Substitutions in a minibinder against VirB7

The target was the type IV secretion system putative lipoprotein VirB7 from Christiangramia.

Target sequence: MKKYFYLITAMLVLSSCSLDSNSEQADNIEYEIAEITGNDLPESFNFGERYTINVDYQLESDCSIYDGLYANYGGDSSQGRRQVYISAFAKVSTSSSCDDTAPGEEGTDSLNITISESGSYTFYFLTGEVAGEPIYDEVVVPVNEPGTGA

Starting binder: QNEIYYMPPEALHYLIKYISYTRSKEFKSLSDEEKLKIKKKFKSIFLEYFGEYDEYFKDIAEKFFPVQ

Folding the sequences together gives this model.
Amino acid sequence: MKKYFYLITAMLVLSSCSLDSNSEQADNIEYEIAEITGNDLPESFNFGERYTINVDYQLESDCSIYDGLYANYGGDSSQGRRQVYISAFAKVSTSSSCDDTAPGEEGTDSLNITISESGSYTFYFLTGEVAGEPIYDEVVVPVNEPGTGA
Amino acid sequence: QNEIYYMPPEALHYLIKYISYTRSKEFKSLSDEEKLKIKKKFKSIFLEYFGEYDEYFKDIAEKFFPVQ
């Protein structure tokens, strides 16, 4: 069994087994997923080229503050490096001046990727979650072979 | 502009489950002390399983599980 399986199981069991004996100040920042709503991925990549990919997002409410875009590979193999997970997050403002029933900011962020693998890339855009389970929108981009001048 | 880091998808999924839980009525009803204990537990588990891969996991942990 993989250690990550035990990690997931441990998250489901909440217990008072903390060894915390001292008062420590909690950081009360609340995070939320920023819904990814669009991208400008090309129809194909050229091998060896570096791309800037714009990613659109929609925040949940006027109380949401955009906090960043994350991109990570699915693994360390050639296949894993062609799996790209994109996620966006926001913080929830505690200001009394924001309206949590009003529409959130729409915006765009970007990421850089150098295409160093032959074979199609699959992008998994995090669009939300249900009960801690992610919802992805999947986009596949083929890679043109090097040296053709195409 | 953001760069792409190697990270197992399991680390992302762990973070999503944590965020989902911290937004629940159950978590929000807890005292500040109990919230801190839970955040420390999530941070410790995250670092135990992912902190050995790359030092940027430590940066992720400090951002999303901020404890003093």
């Amino acid at each position: 069994m993989k250690k990550y399986f035990y990690l997931i199981t441990a998250m489901l069991v909440l217990s008072s087994c903390s060894l915390d004996s001292n008062s420590e100040q909690a950081d009360n920042i609340e995070y939320e997923i920023a819904e990814i709503t669009g991208n400008d991925l090309p129809e194909s990549f050229n091998f060896g080229e570096r791309y800037t990919i714009n990613v659109d997002y929609q925040l949940e409410s006027d109380c949401s503050i955009y906090d960043g875009l994350y991109a990570n590979y699915g693994g360390d193999s050639s296949q894993g490096r062609r799996q790209v997970y994109i996620s966006a997050f926001a913080k929830v403002s505690t200001s009394s001046s924001c309206d949590d029933t009003a529409p959130g900011e729409e915006g765009t962020d970007s990421l850089n990727i150098t295409i160093s693998e032959s074979g199609s890339y699959t992008f998994y855009f995090l669009t939300g979650e249900v009960a801690g389970e992610p919802i992805y929108d999947e986009v596949v981009v083929p890679v043109n072979e090097p040296g053709t001048g195409a | 502009q953001n760069e792409i880091y190697y990270m197992p998808p399991e680390a992302l999924h762990y973070l999503i489950k944590y965020i989902s839980y911290t937004r629940s009525k159950e978590f929000k009803s807890l005292s500040d002390e109990e919230k801190l204990k839970i955040k420390k537990k999530f941070k410790s588990i995250f670092l135990e399983y992912f902190g050995e891969y790359d030092e940027y996991f430590k940066d992720i942990a400090e951002k999303f599980f901020p404890v003093q």

All structures and binding effects here were computed, and confirming them would take experiments.

The first mutant of the starting binder, the initial reference, was I16->Y + E26->Q + I45->L + Y53->M. Only I16, in helix 1, had steady contacts, with target I33, L126, E129 and P134. There was reason to expect much weaker binding. Tyrosine hydrogen-bonded to target S87 and reached F89 but left I33 and E129, so it may have been too large for this mostly nonpolar patch.

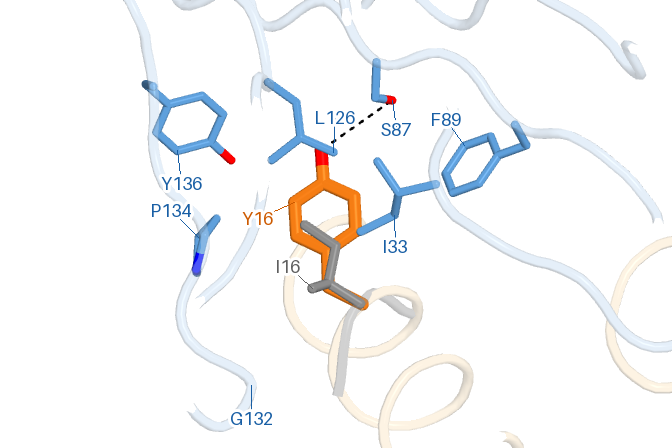
I16->Y, with the old side chain gray, the new one orange and target residues, including I33, S87 and F89, blue. Only one of the repeated predictions is pictured each time, with dashes for its possible hydrogen bonds; the discussion ignores those that don't recur across predictions.

Next came P9->M + I16->Q + P66->K. Besides the contacts of I16, this involved P9 against target G74 and Y85, and P66 against target D27. The predicted complex was far weaker. The binder could not be placed reliably, leaving no contacts to explain why.

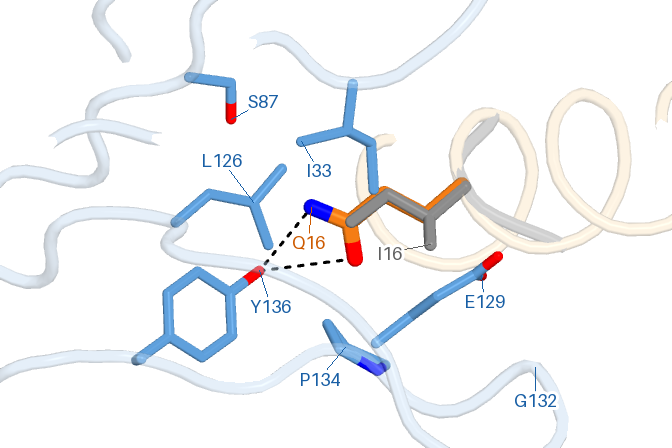
I16->Q near target I33, L126 and P134.

In I4->L + P9->M + R23->T, loop residue I4 had nestled among target A71, N72, Y73, L111 and I113, while R23 formed salt bridges with target E30, E32 and E60. The modeled substitutions appeared to impair binding. The binder shifted, leucine missed target N72 and L111, methionine kept only target Y85, and threonine made no salt bridges. Lost packing and lost charge pairing could both have contributed.

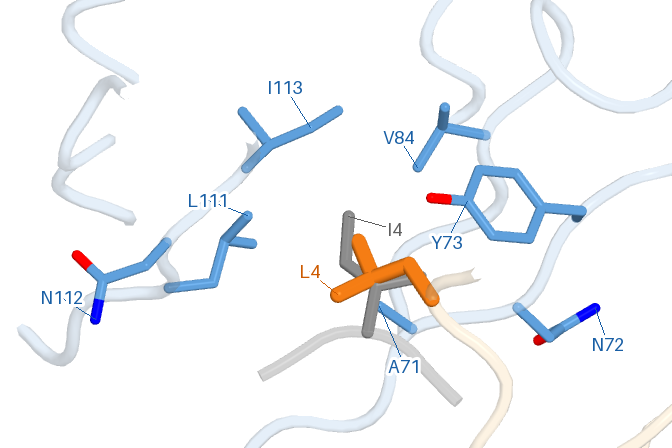
I4->L among target A71, Y73, L111 and I113.

I4->S + I45->Q + Q68->L replaced the same isoleucine, along with I45 and a terminal Q68 that grazed target E24 and Q25. Binding was expected to be weaker. Serine only brushed target Y73, the binder moved, and its N2 and Y5 lost backbone bonds to target S110, N112 and Y73. A hydrophobic residue at position 4 probably helped hold this loop against the target's strands.

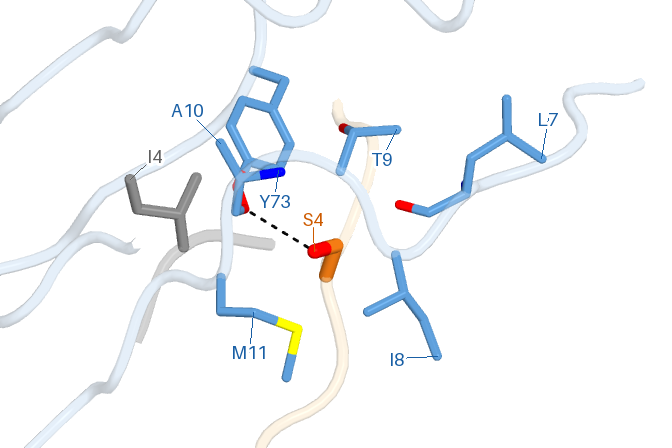
I4->S with target I8, M11 and Y73, the old binder overlaid on the new pose.

Before N2->H + Y5->H + Q68->N, binder N2 hydrogen-bonded to target D109 and paired backbones with S110 and N112, while binder Y5 paired with target A71 and Y73. With these substitutions, the computed complex was about as tight. Both histidines kept those bonds, which makes sense for an interaction carried largely by the backbone.

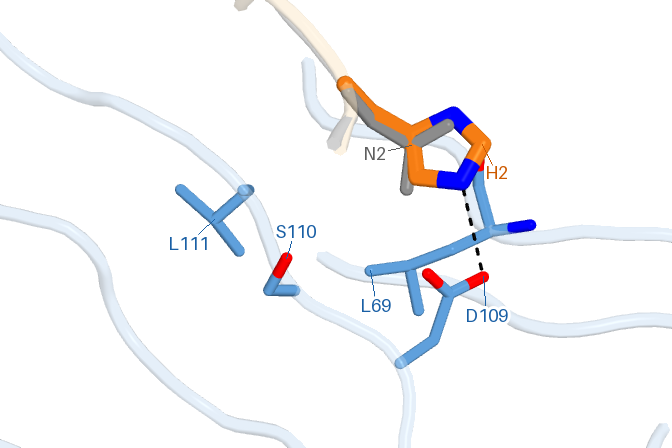
N2->H beside target L69, D109, S110 and L111.

Y6->K + I16->F + R23->K changed a loop tyrosine lying against target G75 and D76, plus the helix 1 residues facing the nonpolar patch and the glutamates. In the model, binding appeared badly impaired. F16 retained target I33, L126 and P134, but K6 made only glancing contact, and binder positions 23 and 28 both lost target E30. Bulk at 16 was again a suspect, though not the only one.

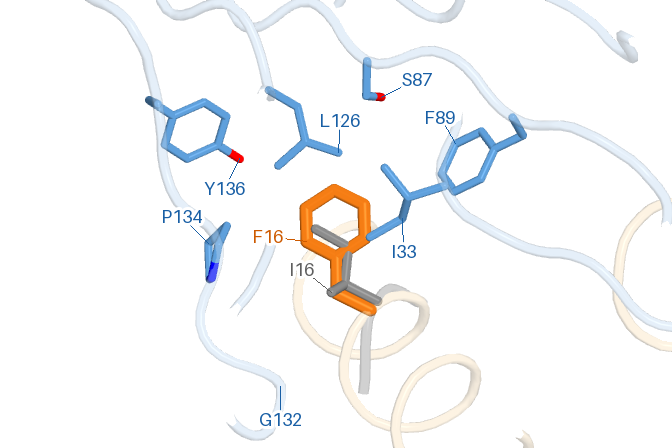
I16->F among target I33, L126 and P134.

In Q1->F + Y14->N + S20->A, Q1 had hydrogen-bonded to target N112, and S20 in helix 1 to target E129 and G132; Y14 had no steady partner. There was reason to expect little change in binding. Those hydrogen bonds disappeared while alanine rested against target E129, suggesting they added little net strength.

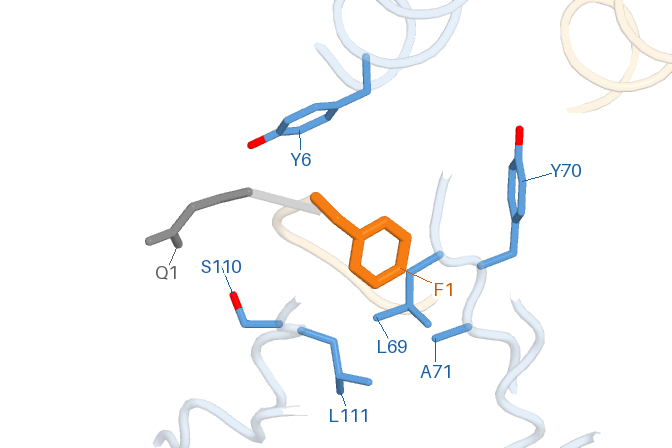
Q1->F with target L69, S110 and L111, the old binder overlaid on the new pose.

L36->N + K40->Q + I45->Q + F64->A altered helices 3 and 4. L36 and K40 had met target E24, and F64 lay against target Y31, Y70 and F89. The predicted complex was essentially no different. N36 and Q40 lost their contacts and A64 kept only target Y31. Binder K39 gained bonds to target I29 and E30, perhaps compensating.

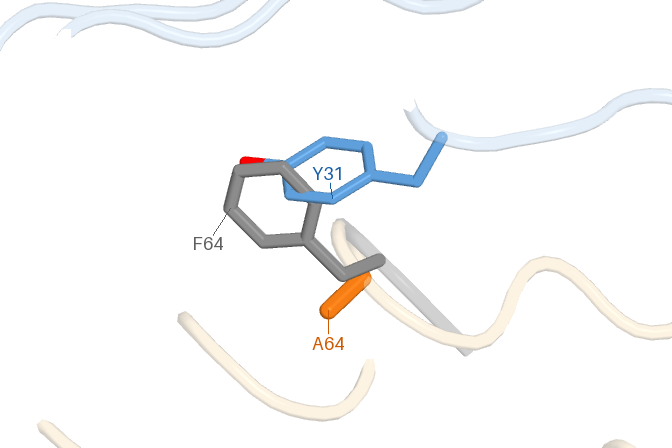
F64->A beside target Y31, the old binder overlaid on the new pose.

Q1->G + Y5->H returned to the loop residues bonded to target N112, A71 and Y73. The pair appeared to leave modeled binding about the same. Glycine gave up the bond to target N112 and histidine kept the backbone pairing, so neither original side chain seemed essential.

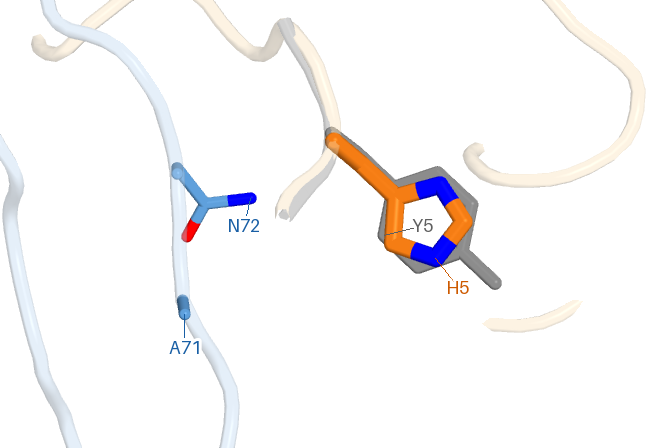
Y5->H beside target A71 and N72.

Q1->G + Y5->H + K17->F + Q68->N combined that pair with changes at the tail and at K17 in helix 1, which had touched target G132 and formed a salt bridge with E133. There was reason to expect stronger binding, and this mutant became the reference. F17 settled against target Y6 and A10, while binder E3 and Y56 gained hydrogen bonds to target N112 and N72. The other three substitutions had appeared in neutral mutants, making the new hydrophobic contact a plausible cause, although K17->F was never tested alone.

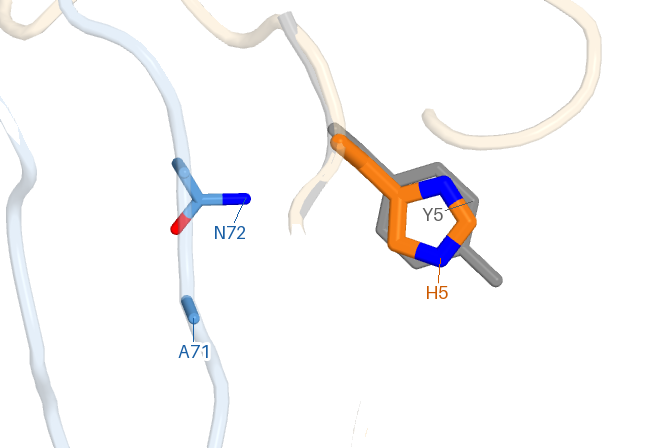
Y5->H with target A71 and N72.

I16->V + D32->K was built on that reference, where I16 touched target L126, E129 and P134 and D32 had no steady partner. With the pair introduced, the predicted complex was tighter, and both were carried forward. Valine kept those contacts and added target I33, while K32 grazed target Q25. A compact nonpolar residue may have fitted better than the rings or glutamine, but added positive charge near an acidic target could also have helped.

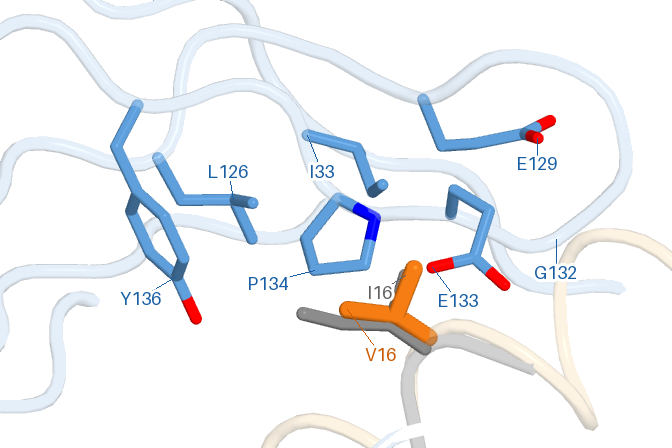
I16->V among target I33, L126, E129 and P134.

In I19->T + S20->T + L36->H + F50->Y, the main contacts at stake were I19 in helix 1 with target Y31, E32 and F89, and the hydrogen bonds of S20. Modeled binding appeared impaired. T19 lost target E32, and T20 touched target E129 and G132 without hydrogen bonding. A smaller, more polar residue at 19 may have suited its aromatic neighbors less well.

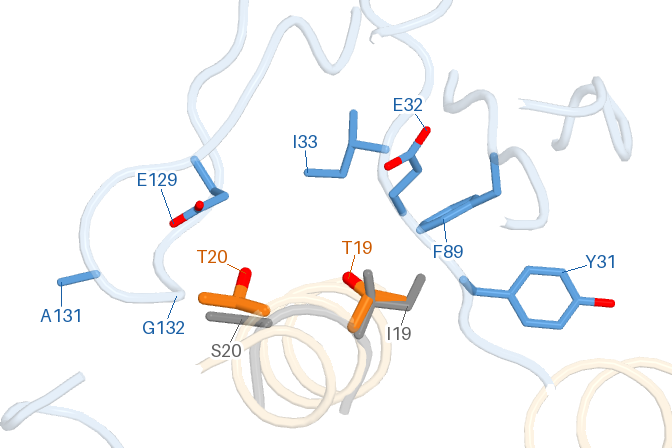
I19->T + S20->T near target Y31, E32, F89 and E129.

Y18->F + S20->A + Y56->F removed three hydroxyls. Y18 had no steady contact, S20 bonded as before, and Y56 in helix 4 touched target Y70 and hydrogen-bonded to N72. Weaker binding was expected. A20 and F56 stayed in contact but lost their hydrogen bonds. Since S20->A had been tolerated earlier, the lost bond to target N72 was the likelier cause.

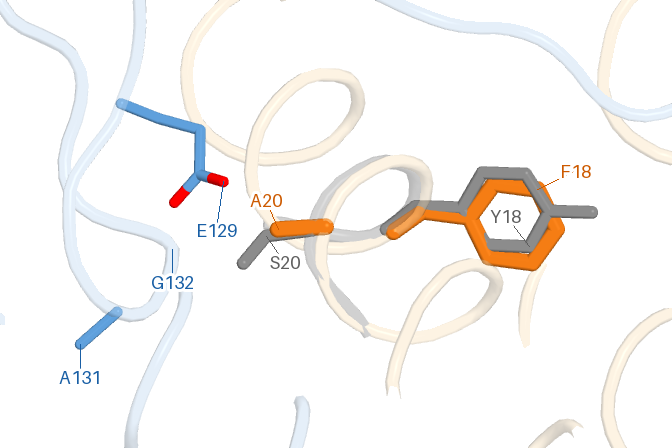
S20->A + Y18->F with target E129, A131 and G132.

In M7->Q + S20->A + K28->Y + I38->L, loop residue M7 had touched target N72 and paired backbones with Y73, K28 had a salt bridge to target E30, and I38 grazed target V13. The computed complex was much weaker. Q7 still touched target N72, but the backbone pairing and the salt bridge were gone, and either loss might have mattered.

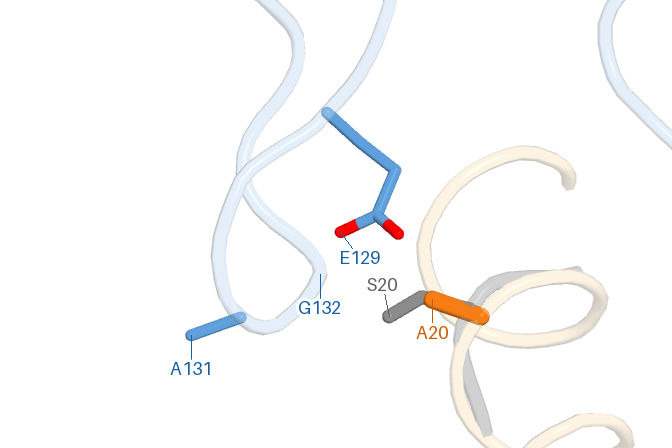
S20->A near target E129 and G132.

G1->E + N2->I + F42->R replaced a loosely engaged glycine, the asparagine bonded to target D109, S110 and N112, and a helix 3 ring against target V13. This appeared to impair modeled binding severely. E1 gained a salt bridge to target R50, but the binder shifted, I2 made none of the old hydrogen bonds and R42 had no steady partner. Histidine had preserved most bonds at position 2, so a polar side chain there probably helped align the loop.

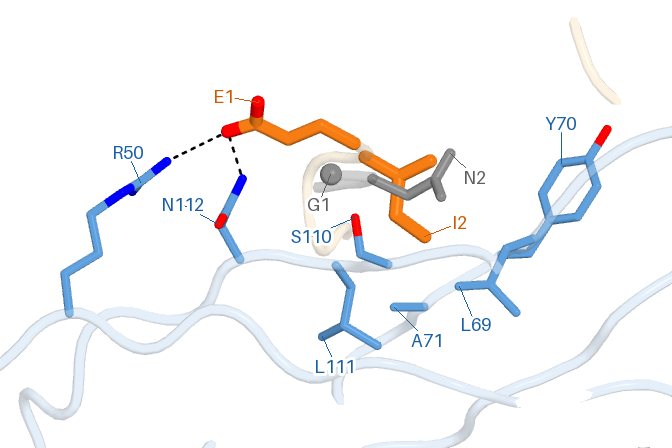
N2->I + G1->E near target R50, L69, L111 and N112.

Before L12->F + N68->Y, binder L12 in helix 1 sat against target Y85, S87 and Y136, and N68 skimmed target Q25 and A26. There was reason to expect far weaker binding, even though Y68 gained hydrogen bonds to target Q25 and D27. F12 traded target Y85 for L126, and binder M7, P9 and H13 each lost a contact, suggesting that the ring disturbed its neighbors.

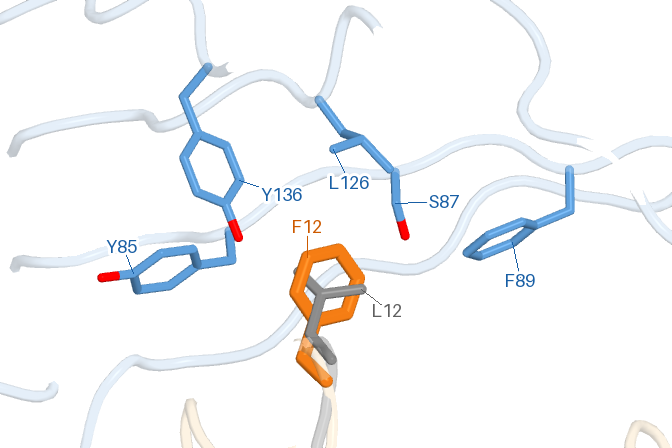
L12->F among target Y85, S87, L126 and Y136.

S20->A + L36->I + P66->A changed the hydrogen-bonding serine and two residues lightly touching the target loop around A26. The predicted complex was about as tight as the reference. A20 stayed against target E129, while I36 and A66 had no steady partners, again suggesting dispensable interactions.

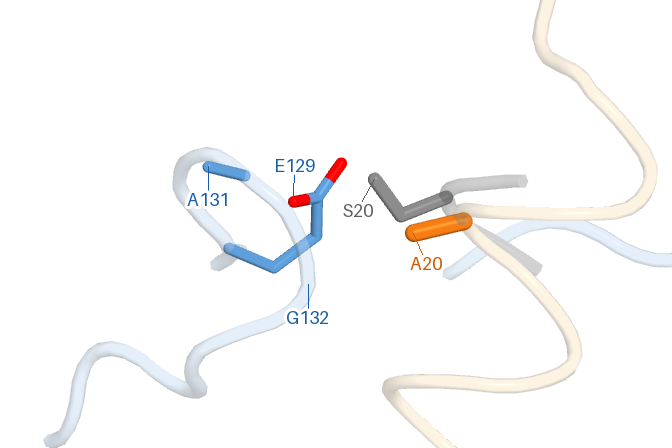
S20->A beside target E129, A131 and G132.

In H13->S + Y18->F + E55->D, only H13 in helix 1 had steady contacts, touching target Y6, P134 and Y136 and hydrogen-bonding to the last. Modeled binding appeared largely unaffected. Serine kept target Y6 and P134, so the bond to Y136 seemed optional.

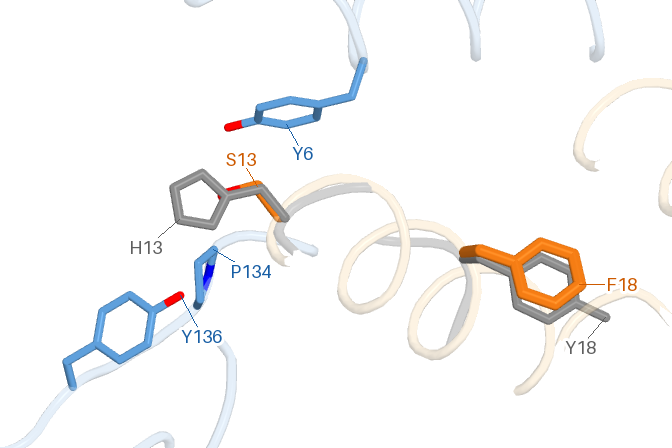
H13->S + Y18->F with target Y6, P134 and Y136.

In Y6->N + E33->K + F57->V, binder Y6 had lain along target Y73, G74 and G75, while the other two had no steady contacts. There was reason to expect stronger binding, and all three were kept. N6 only brushed target Y73 and R81, K33 grazed target S21, and V57 had no steady partner. Elsewhere, binder I4 reached target V84 and binder Y53 hydrogen-bonded to target D76. Repacking or charge may have helped, but the contacts singled out no substitution.

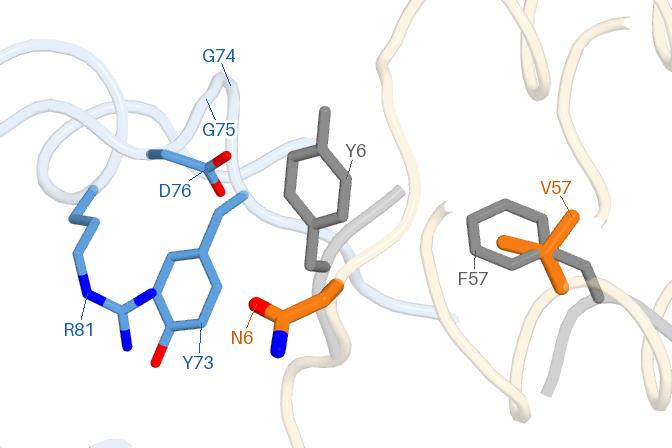
Y6->N + F57->V with target Y73, G75, D76 and R81.

That mutant was the best overall, predicted to bind far better than the start. It carried Q1->G + Y5->H + Y6->N + I16->V + K17->F + D32->K + E33->K + F57->V + Q68->N.

Final binder: GNEIHNMPPEALHYLVFYISYTRSKEFKSLSKKEKLKIKKKFKSIFLEYFGEYDEYVKDIAEKFFPVN

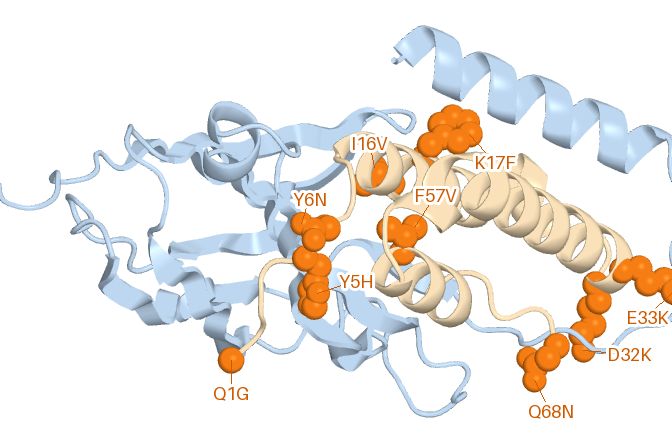
The final complex, with the target pale blue, the binder pale orange and side chains differing from the start as orange spheres.

For this target, the predictions favored an N-terminal binder loop paired by its backbone with the target's strands, with a hydrogen-bonding residue at 2, isoleucine at 4 and M7 retained. Along helix 1 they favored aliphatic residues at 12, 16 and 19, with valine at 16, and a phenylalanine at 17 facing the target's N-terminal helix. Binder R23 and K28 complemented the target glutamates around E30, and lysines at 32 and 33 accompanied predicted gains. Binder positions 1, 5, 13 and 36 tolerated change, as did 20 with alanine.

The predictions argued against aromatic rings at binder positions 12 and 16, polar residues at 4, 16 and 19, isoleucine at 2, and removing the positive charges at 23 and 28. Because every mutant combined substitutions, each of these preferences remains an inference.